# Shaping a minibinder for a PilZ domain

Oily and polar groups sit close together on this PilZ domain-containing protein from Gammaproteobacteria. Its strands display aromatic and aliphatic side chains, while nearby loops carry amides, hydroxyls and positive charges. A binder must cover the nonpolar surface without stranding polar groups away from water.

Target sequence: MKDQRQFLRKALHCTVSIFDENQKSVGVMADYSDTGIMIASYQAIAVNQTFHFSMIDLPGNSGTKRSGRIEVQSAWCDKINTTQFGTGFRLLKADDSAKQMFQSYDAAQ

Starting binder, 63 residues: SPLAALFSYFRKKLEKNPKAVEEISKEFKKIEEKAEGLSEEDMEAFGRFHAYLWRLTRALESQ

A model of the two together, with the target as the first chain:
């Protein structure tokens, strides 16, 4: 593949909340791709760092509340409005629950 | 929970005056910075309100 850095971003039709290892709110998933995610947050996130997050589907998005764990590496962080930042992450690992969640979002496209 | 009640109060304020979204977002940021070890109930409350603020902010910016 000659252009190896294409990210095909896919819209989310549900709310996915992101929490850290200390059950602290990080943000909401704004979009995703085959290899990464974007999180909207009120705090800037350090780039080139590895994080372990929990993804939680909220009631009313997919019927049944689900959670999954992911390991991600931050690649960029930009201010996207007066109060919020957008951060792009590479997806390094996903547990089985998170994989099933991502597959369900793909099917809903 | 006290957090769910607070976010319900914030939501009611925003329903009456959506232009307060920046002010309420700053208060939410302060609460988020201090809150750790959230219960499952409070994680849900945080996630629902964060998503509400995100959608409202985008909607107002598109006007």
């Amino acid at each position: 593949m000659k252009d190896q850095r294409q990210f095909l971003r896919k819209a989310l039709h549900c709310t996915v909340s992101i929490f850290d290892e200390n059950q602290k709110s990080v943000g909401v998933m704004a979009d995703y791709s085959d290899t990464g995610i974007m999180i909207a947050s009120y705090q800037a996130i350090a780039v080139n760092q590895t994080f372990h997050f929990s993804m939680i589907d909220l009631p009313g998005n997919s019927g049944t509340k689900r959670s999954g764990r992911i390991e991600v590496q931050s690649a960029w962080c930009d201010k996207i409005n007066t109060t919020q930042f957008g951060t792009g992450f590479r997806l390094l690992k996903a547990d089985d629950s998170a994989k099933q969640m991502f597959q369900s979002y793909d099917a809903a496209q | 929970s006290p957090l769910a009640a607070l976010f319900s109060y914030f939501r009611k304020k925003l329903e009456k005056n959506p232009k307060a979204v920046e002010e309420i977002s700053k208060e939410f940021k302060k609460i988020e910075e201090k809150a750790e070890g959230l219960s499952e109930e409070d994680m849900e409350a945080f996630g629902r309100f964060h998503a509400y603020l995100w959608r409202l902010t985008r909607a107002l910016e598109s006007q």

All structures and binding outcomes here are computed, not measured. Each design changes the template, meaning the best binder so far, which is initially the starting sequence. Changed residues always belong to the binder, and target residues are identified as such.

## 1. Glu32 to Leu

Glu32, in helix 2, hydrogen-bonds to target Ser25 and, through a backbone contact, to target Lys24. Would one anticipate a drop in predicted binding with leucine?

Result: Yes, weaker binding is predicted. Leucine keeps the backbone bond and reaches target Tyr42, but cannot hydrogen-bond to the serine, which probably explains the cost.

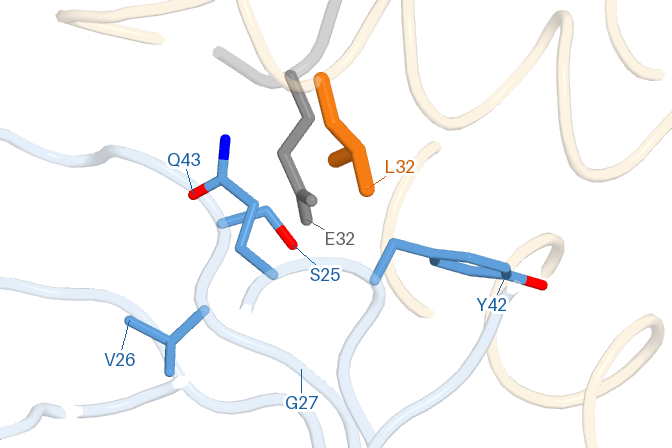
Glu32 to Leu beside target Ser25, Tyr42 and Gln43, with the old side chain gray, the new one orange and target residues blue. The close-ups each come from a single predicted structure, whose polar contacts are dashed; a bond that most other predictions lack is treated as absent in the text.

## 2. Leu53 to Tyr

Leu53, in helix 3, rests against target Tyr42. What does tyrosine do to the predicted interaction?

Result: It loosens it greatly. The ring adds contacts with target Thr83 and Gln84, but binder Ser25 loses its hydrogen bond to target Tyr42. The extra bulk may unsettle its neighbors.

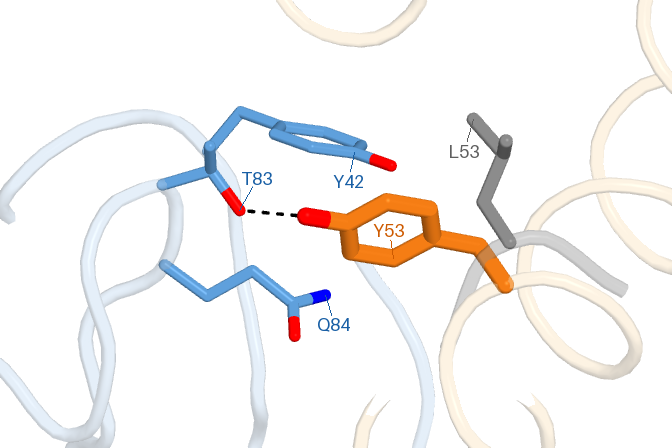
Leu53 to Tyr near target Tyr42, Thr83 and Gln84.

## 3. Glu61 to Asn

Glu61, late in helix 3, lies against target Asn81. Would asparagine likely compromise the hold?

Result: Unlikely; the predicted hold stays about the same. The shorter side chain only grazes that residue, suggesting the contact contributes little.

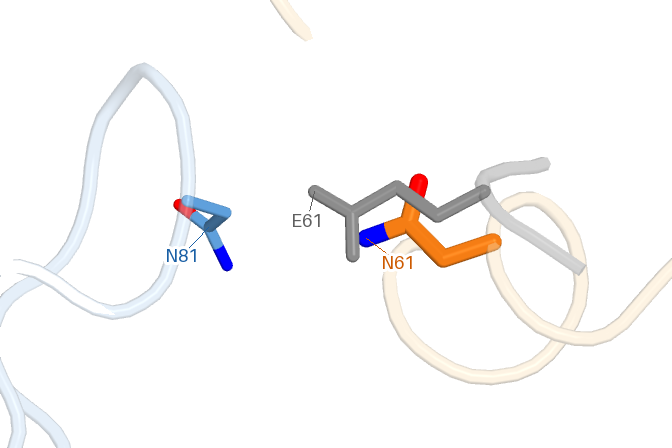
Glu61 to Asn beside target Asn81.

## 4. Glu44 to Lys

Glu44, in helix 3, brushes target Leu58, Pro59 and Lys65. Is the lysine design predicted to bind better?

Result: No, it is predicted to be far worse, and no reliable bound arrangement emerges. Placing a positive charge near target Lys65 plausibly causes repulsion.

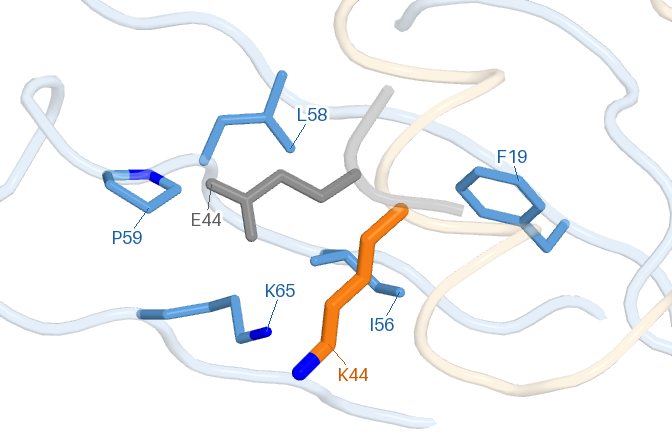
Glu44 to Lys, overlaid on the template's pose, near target Leu58, Pro59 and Lys65.

## 5. Glu32 to Thr

The template's Glu32 bonds to target Lys24 and Ser25. Would one anticipate poorer predicted binding with threonine?

Result: Yes, poorer binding is predicted. Threonine skims target Lys24 and misses the serine. Polarity alone seems insufficient without glutamate's reach.

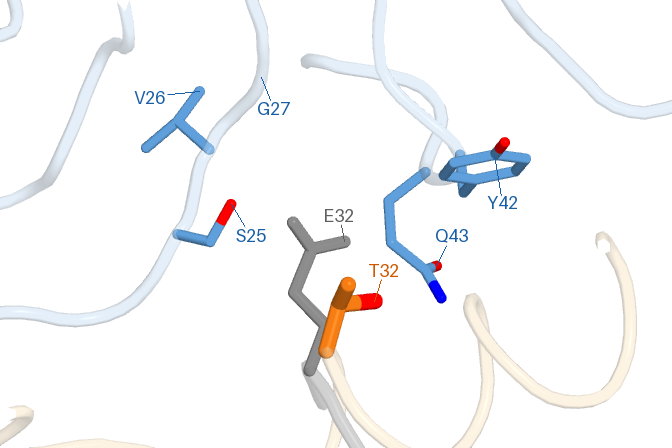
Glu32 to Thr near target Ser25, Tyr42 and Gln43.

## 6. Lys29 to Gln, Trp54 to Glu, Glu61 to Ala

Lys29, in helix 2, touches target Tyr42 and Gln43. Trp54, in helix 3, covers target Val28, Ala30, Ala40, Ile80 and Gln84, and Glu61 meets target Asn81. What do these changes do to the modelled interaction?

Result: They loosen it. Gln29 adds a bond to the backbone of target Tyr42, but Glu54 makes only glancing contacts and Ala61 none that last. A charge replacing the ring on a largely oily patch is a likely cause, though not isolated.

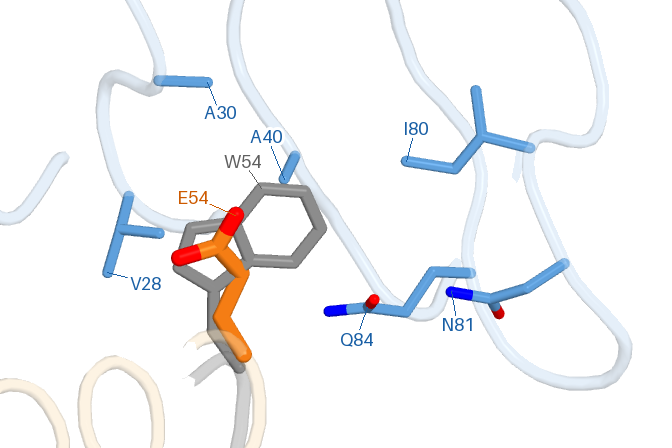
Trp54 to Glu near target Val28, Ala30, Ala40, Ile80 and Gln84.

## 7. Arg48 to Lys

Arg48, in helix 3, leans on target Pro59. Would lysine likely weaken the grip?

Result: Unlikely; the predicted grip is comparable. Lysine keeps the charge but scarcely meets target Leu58 and Pro59, so close packing here appears dispensable.

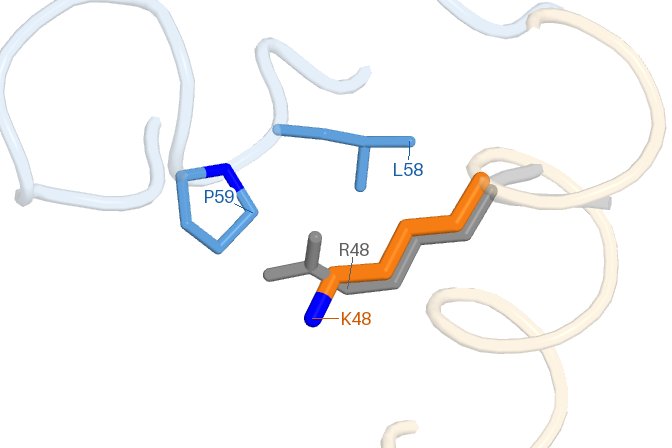
Arg48 to Lys beside target Leu58 and Pro59.

## 8. Ser25 to Val

Binder Ser25, in helix 2, hydrogen-bonds to target Tyr42 and touches target Thr83. Is valine predicted to improve binding?

Result: No, it is predicted to be worse. Valine still touches the tyrosine but loses the hydrogen bond and the threonine contact. A small hydroxyl-bearing residue seems to suit this spot.

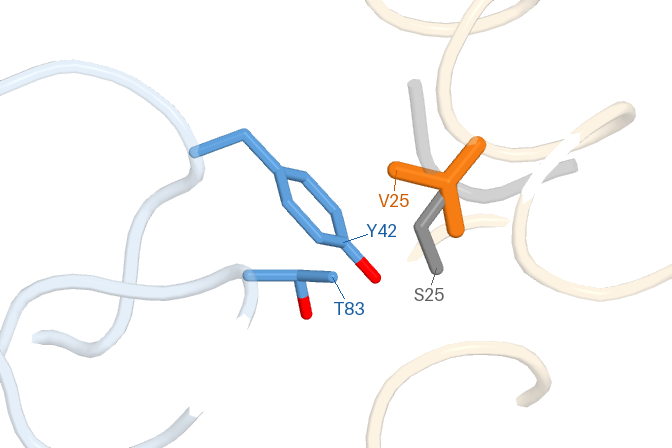
Binder Ser25 to Val near target Tyr42 and Thr83.

## 9. Leu38 to Phe

Leu38, in the loop between helices 2 and 3, nestles against target Phe19 and Gln23, pairing its backbone with the latter's. Would one anticipate a decline in computed binding with phenylalanine?

Result: Yes, much weaker binding is predicted. Only the contact with target Phe19 survives, and binder Gly37 also loses its backbone bond to target Asn22. The larger ring probably pushes the loop out of alignment.

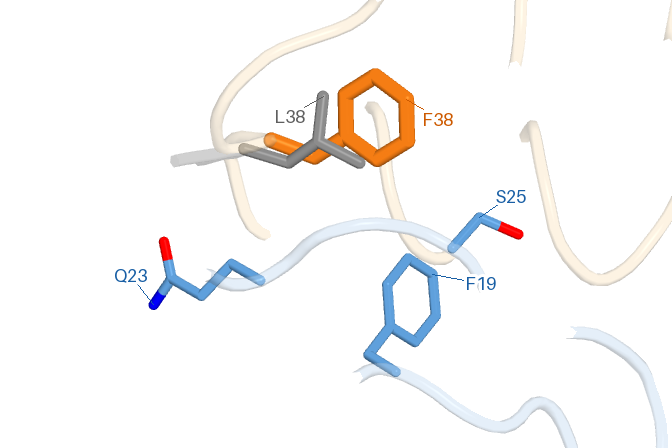
Leu38 to Phe near target Phe19, Gln23 and Ser25.

## 10. Lys29 to Arg

Lys29 lies along target Tyr42 and Gln43. What does arginine do to the predicted interaction?

Result: Nothing notable. Arginine keeps both contacts, as seems reasonable for another long, positive side chain.

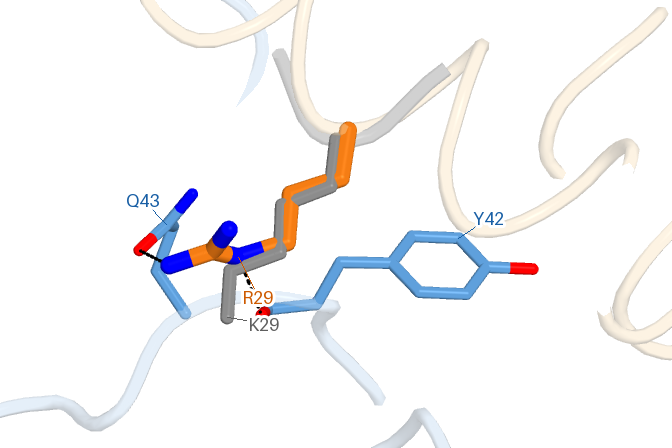
Lys29 to Arg beside target Tyr42 and Gln43.

## 11. Ala35 to Lys

Ala35, in the binder's loop, makes a backbone hydrogen bond with target Lys24. Would lysine likely compromise the hold?

Result: Unlikely; the hold is predicted to tighten, and this design becomes the template. Lys35 hardly touches the target. Binder Gly37 gains a backbone bond to target Gln23 while Glu32 loses its bond to target Lys24, so the contacts offer no clear explanation.

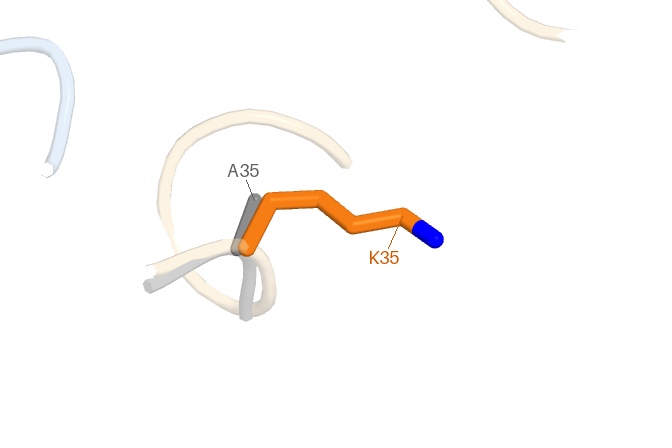
Ala35 to Lys, with no target residue close enough to draw.

## 12. Ser25 to Met, Lys29 to Gln, Met43 to Trp

Binder Ser25 and Lys29 both meet target Tyr42, while Met43, in helix 3, fits against target Phe19, Gln23 and Ile56. Is this combination predicted to bind better?

Result: No, it is predicted to be far worse, with no dependable placement on the target. Losing the serine hydroxyl or crowding position 43 could be responsible, but the effects cannot be separated.

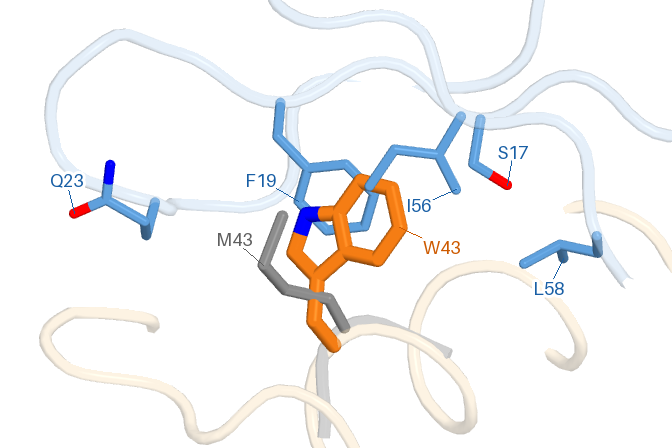
Met43 to Trp, overlaid on the template's pose, near target Phe19, Gln23 and Ile56.

## 13. Glu22 to Gln

Glu22, in helix 2, touches target Thr83. Would one anticipate a loss of predicted binding with glutamine?

Result: No, comparable binding is expected. The amide hydrogen-bonds to target Thr82 instead, suggesting that the charge is optional.

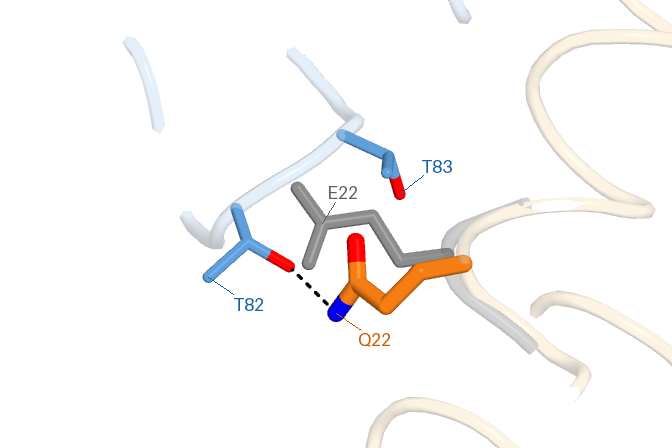
Glu22 to Gln near target Thr82 and Thr83.

## 14. Phe46 to Ser

Phe46, in helix 3, sits against target Phe19 and Ser25. What does serine do to the modelled interaction?

Result: It loosens it sharply. Serine makes no lasting target contact, and binder Glu32 and Glu33 lose contacts too. Removing the ring probably leaves a hollow in the nonpolar packing.

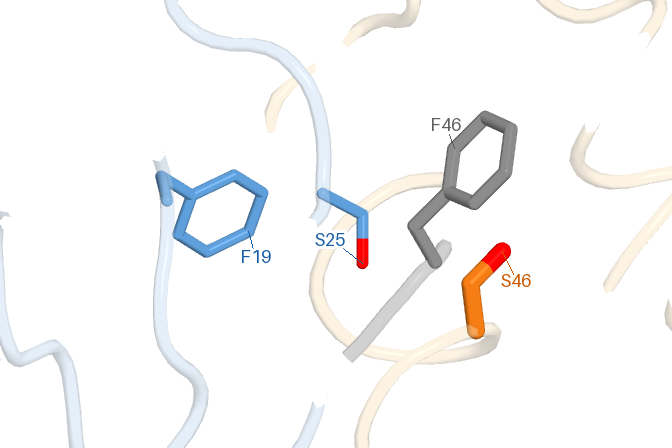
Phe46 to Ser beside target Phe19 and Ser25.

## 15. Glu33 to Ser, Trp54 to Met, Arg55 to Lys

Glu33, in helix 2, bonds to target Lys24 and Gln43. In helix 3, Trp54 spans the patch around target Val28, and Arg55 bonds to target Thr15. Would these changes likely compromise the hold?

Result: Yes, the predicted hold is far weaker. Ser33 keeps only the backbone bond to target Lys24, Met54 reaches only target Val28 and Ala40, and Lys55 has no steady partner. Any of these losses could contribute.

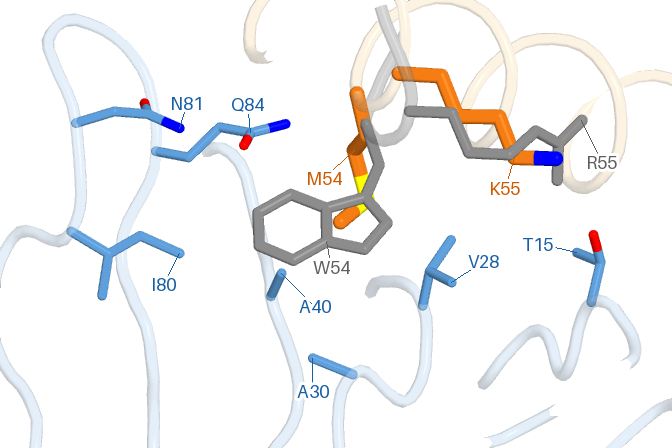
Trp54 to Met and Arg55 to Lys near target Thr15, Val28, Ala40 and Ile80.

## 16. Glu32 to Val

In the current template, Glu32 still touches and hydrogen-bonds to target Ser25. Is valine predicted to do better?

Result: No, it is predicted to be worse. Valine merely grazes target Lys24, Ser25 and Gln43. Like leucine and threonine, it loses the serine hydrogen bond, which points to that bond's importance.

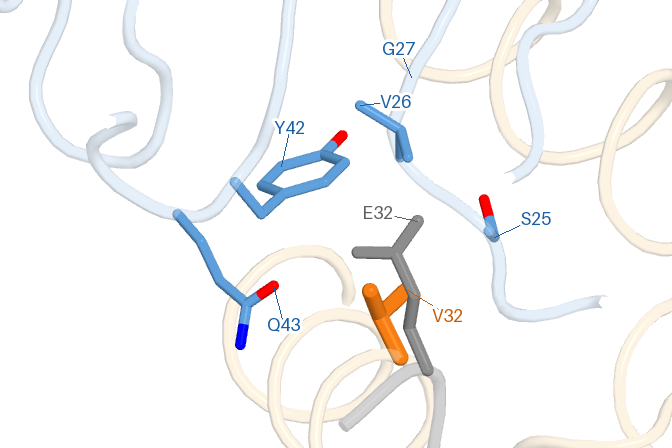
Glu32 to Val near target Ser25, Tyr42 and Gln43.

## 17. Lys29 to Tyr, Glu36 to Phe, His50 to Asn

Lys29 touches target Tyr42 and Gln43, and the loop's Glu36 rests on target Lys24. His50, in helix 3, contacts target Gly27, Val28 and Tyr42. Would one anticipate a drop in predicted binding from this combination?

Result: No, better binding is predicted, and this design becomes the template. Tyr29 keeps both contacts and adds a hydrogen bond to target Gln43, Phe36 lies against target Lys24, and Asn50 retains only target Val28. The new rings may pack more fully, but no single change can be credited.

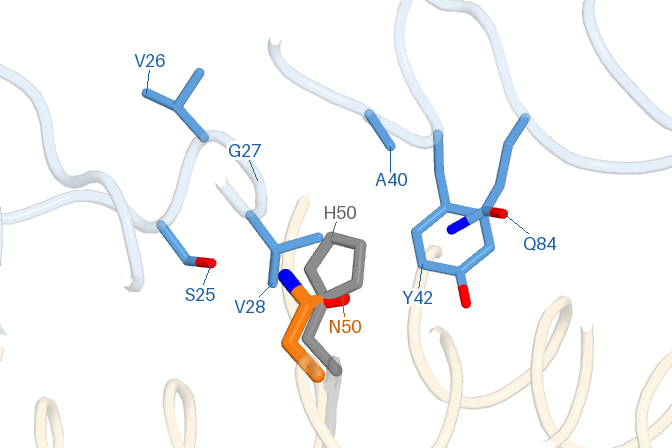
His50 to Asn near target Gly27, Val28 and Tyr42.

## 18. Glu44 to Lys, Ala51 to Phe, Arg55 to Gln

Glu44 now touches target Leu58 and forms a salt bridge with target Lys65. Further along helix 3, Ala51 contacts target Thr15, which Arg55 only brushes. What do these changes do to the predicted interaction?

Result: They loosen it drastically, leaving no trustworthy model of the complex. Lys44 alone did the same in design 4, so charge reversal may suffice, and the other changes cannot be judged.

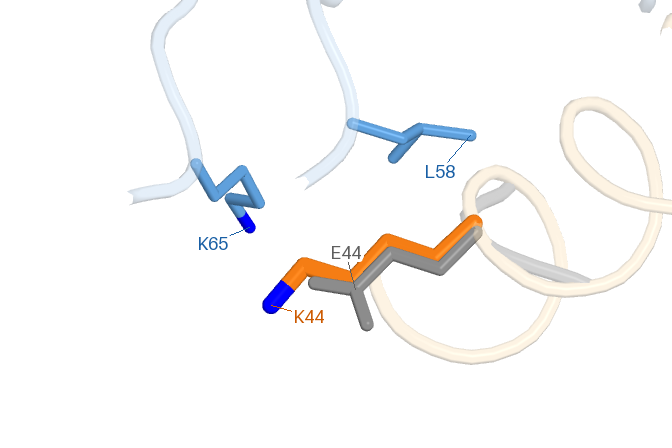
Glu44 to Lys, overlaid on the template's pose, near target Leu58 and Lys65.

## 19. Lys35 to Ala

Lys35 makes only faint contact with target Lys24. Would restoring alanine likely compromise the hold?

Result: Unlikely; the predicted hold is about the same, and the template keeps Lys35. Alanine's contact is just as faint, so the lysine's earlier benefit may depend on the surrounding sequence.

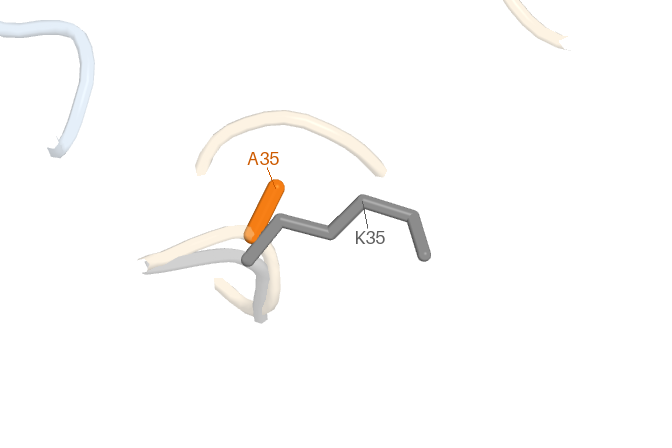
Lys35 to Ala, with no target residue close enough to draw.

## What this target wants

Design 17 is the best overall, carrying Lys29 to Tyr, Ala35 to Lys, Glu36 to Phe and His50 to Asn. It is predicted to bind better than the starting sequence, with a confidently modelled interface.

Final binder: SPLAALFSYFRKKLEKNPKAVEEISKEFYKIEEKKFGLSEEDMEAFGRFNAYLWRLTRALESQ

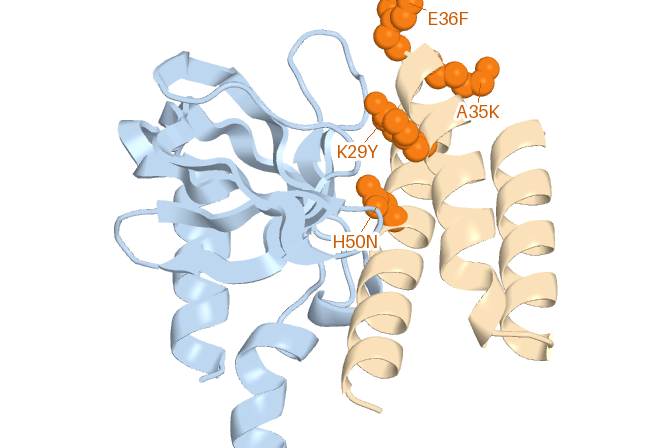
The final complex, with the target pale blue, the binder pale orange and side chains that differ from the start as orange spheres.

The predictions favor fitted nonpolar side chains around target Phe19: the binder's aromatic Phe46, and Leu38 in a loop that pairs its backbone with target Asn22 and Gln23. Leu53 is preferred to a bulkier tyrosine. Met43 and the broad Trp54 also look worth keeping, although both were changed only in combinations.

Among polar contacts, they favor a small hydroxyl at binder position 25 for target Tyr42, a far-reaching glutamate at 32 for target Ser25, and a negative charge at 44 facing target Lys65. Tyr29, Phe36 and Asn50 are favored as a set, while positions 22, 48 and 61 tolerate the similar polar residues tried.

The changes to avoid, on these predictions, are a positive charge at 44, aromatic rings at 38 or 53, a small polar residue at 46, and replacements that remove the side-chain hydrogen bonds at 25 and 32.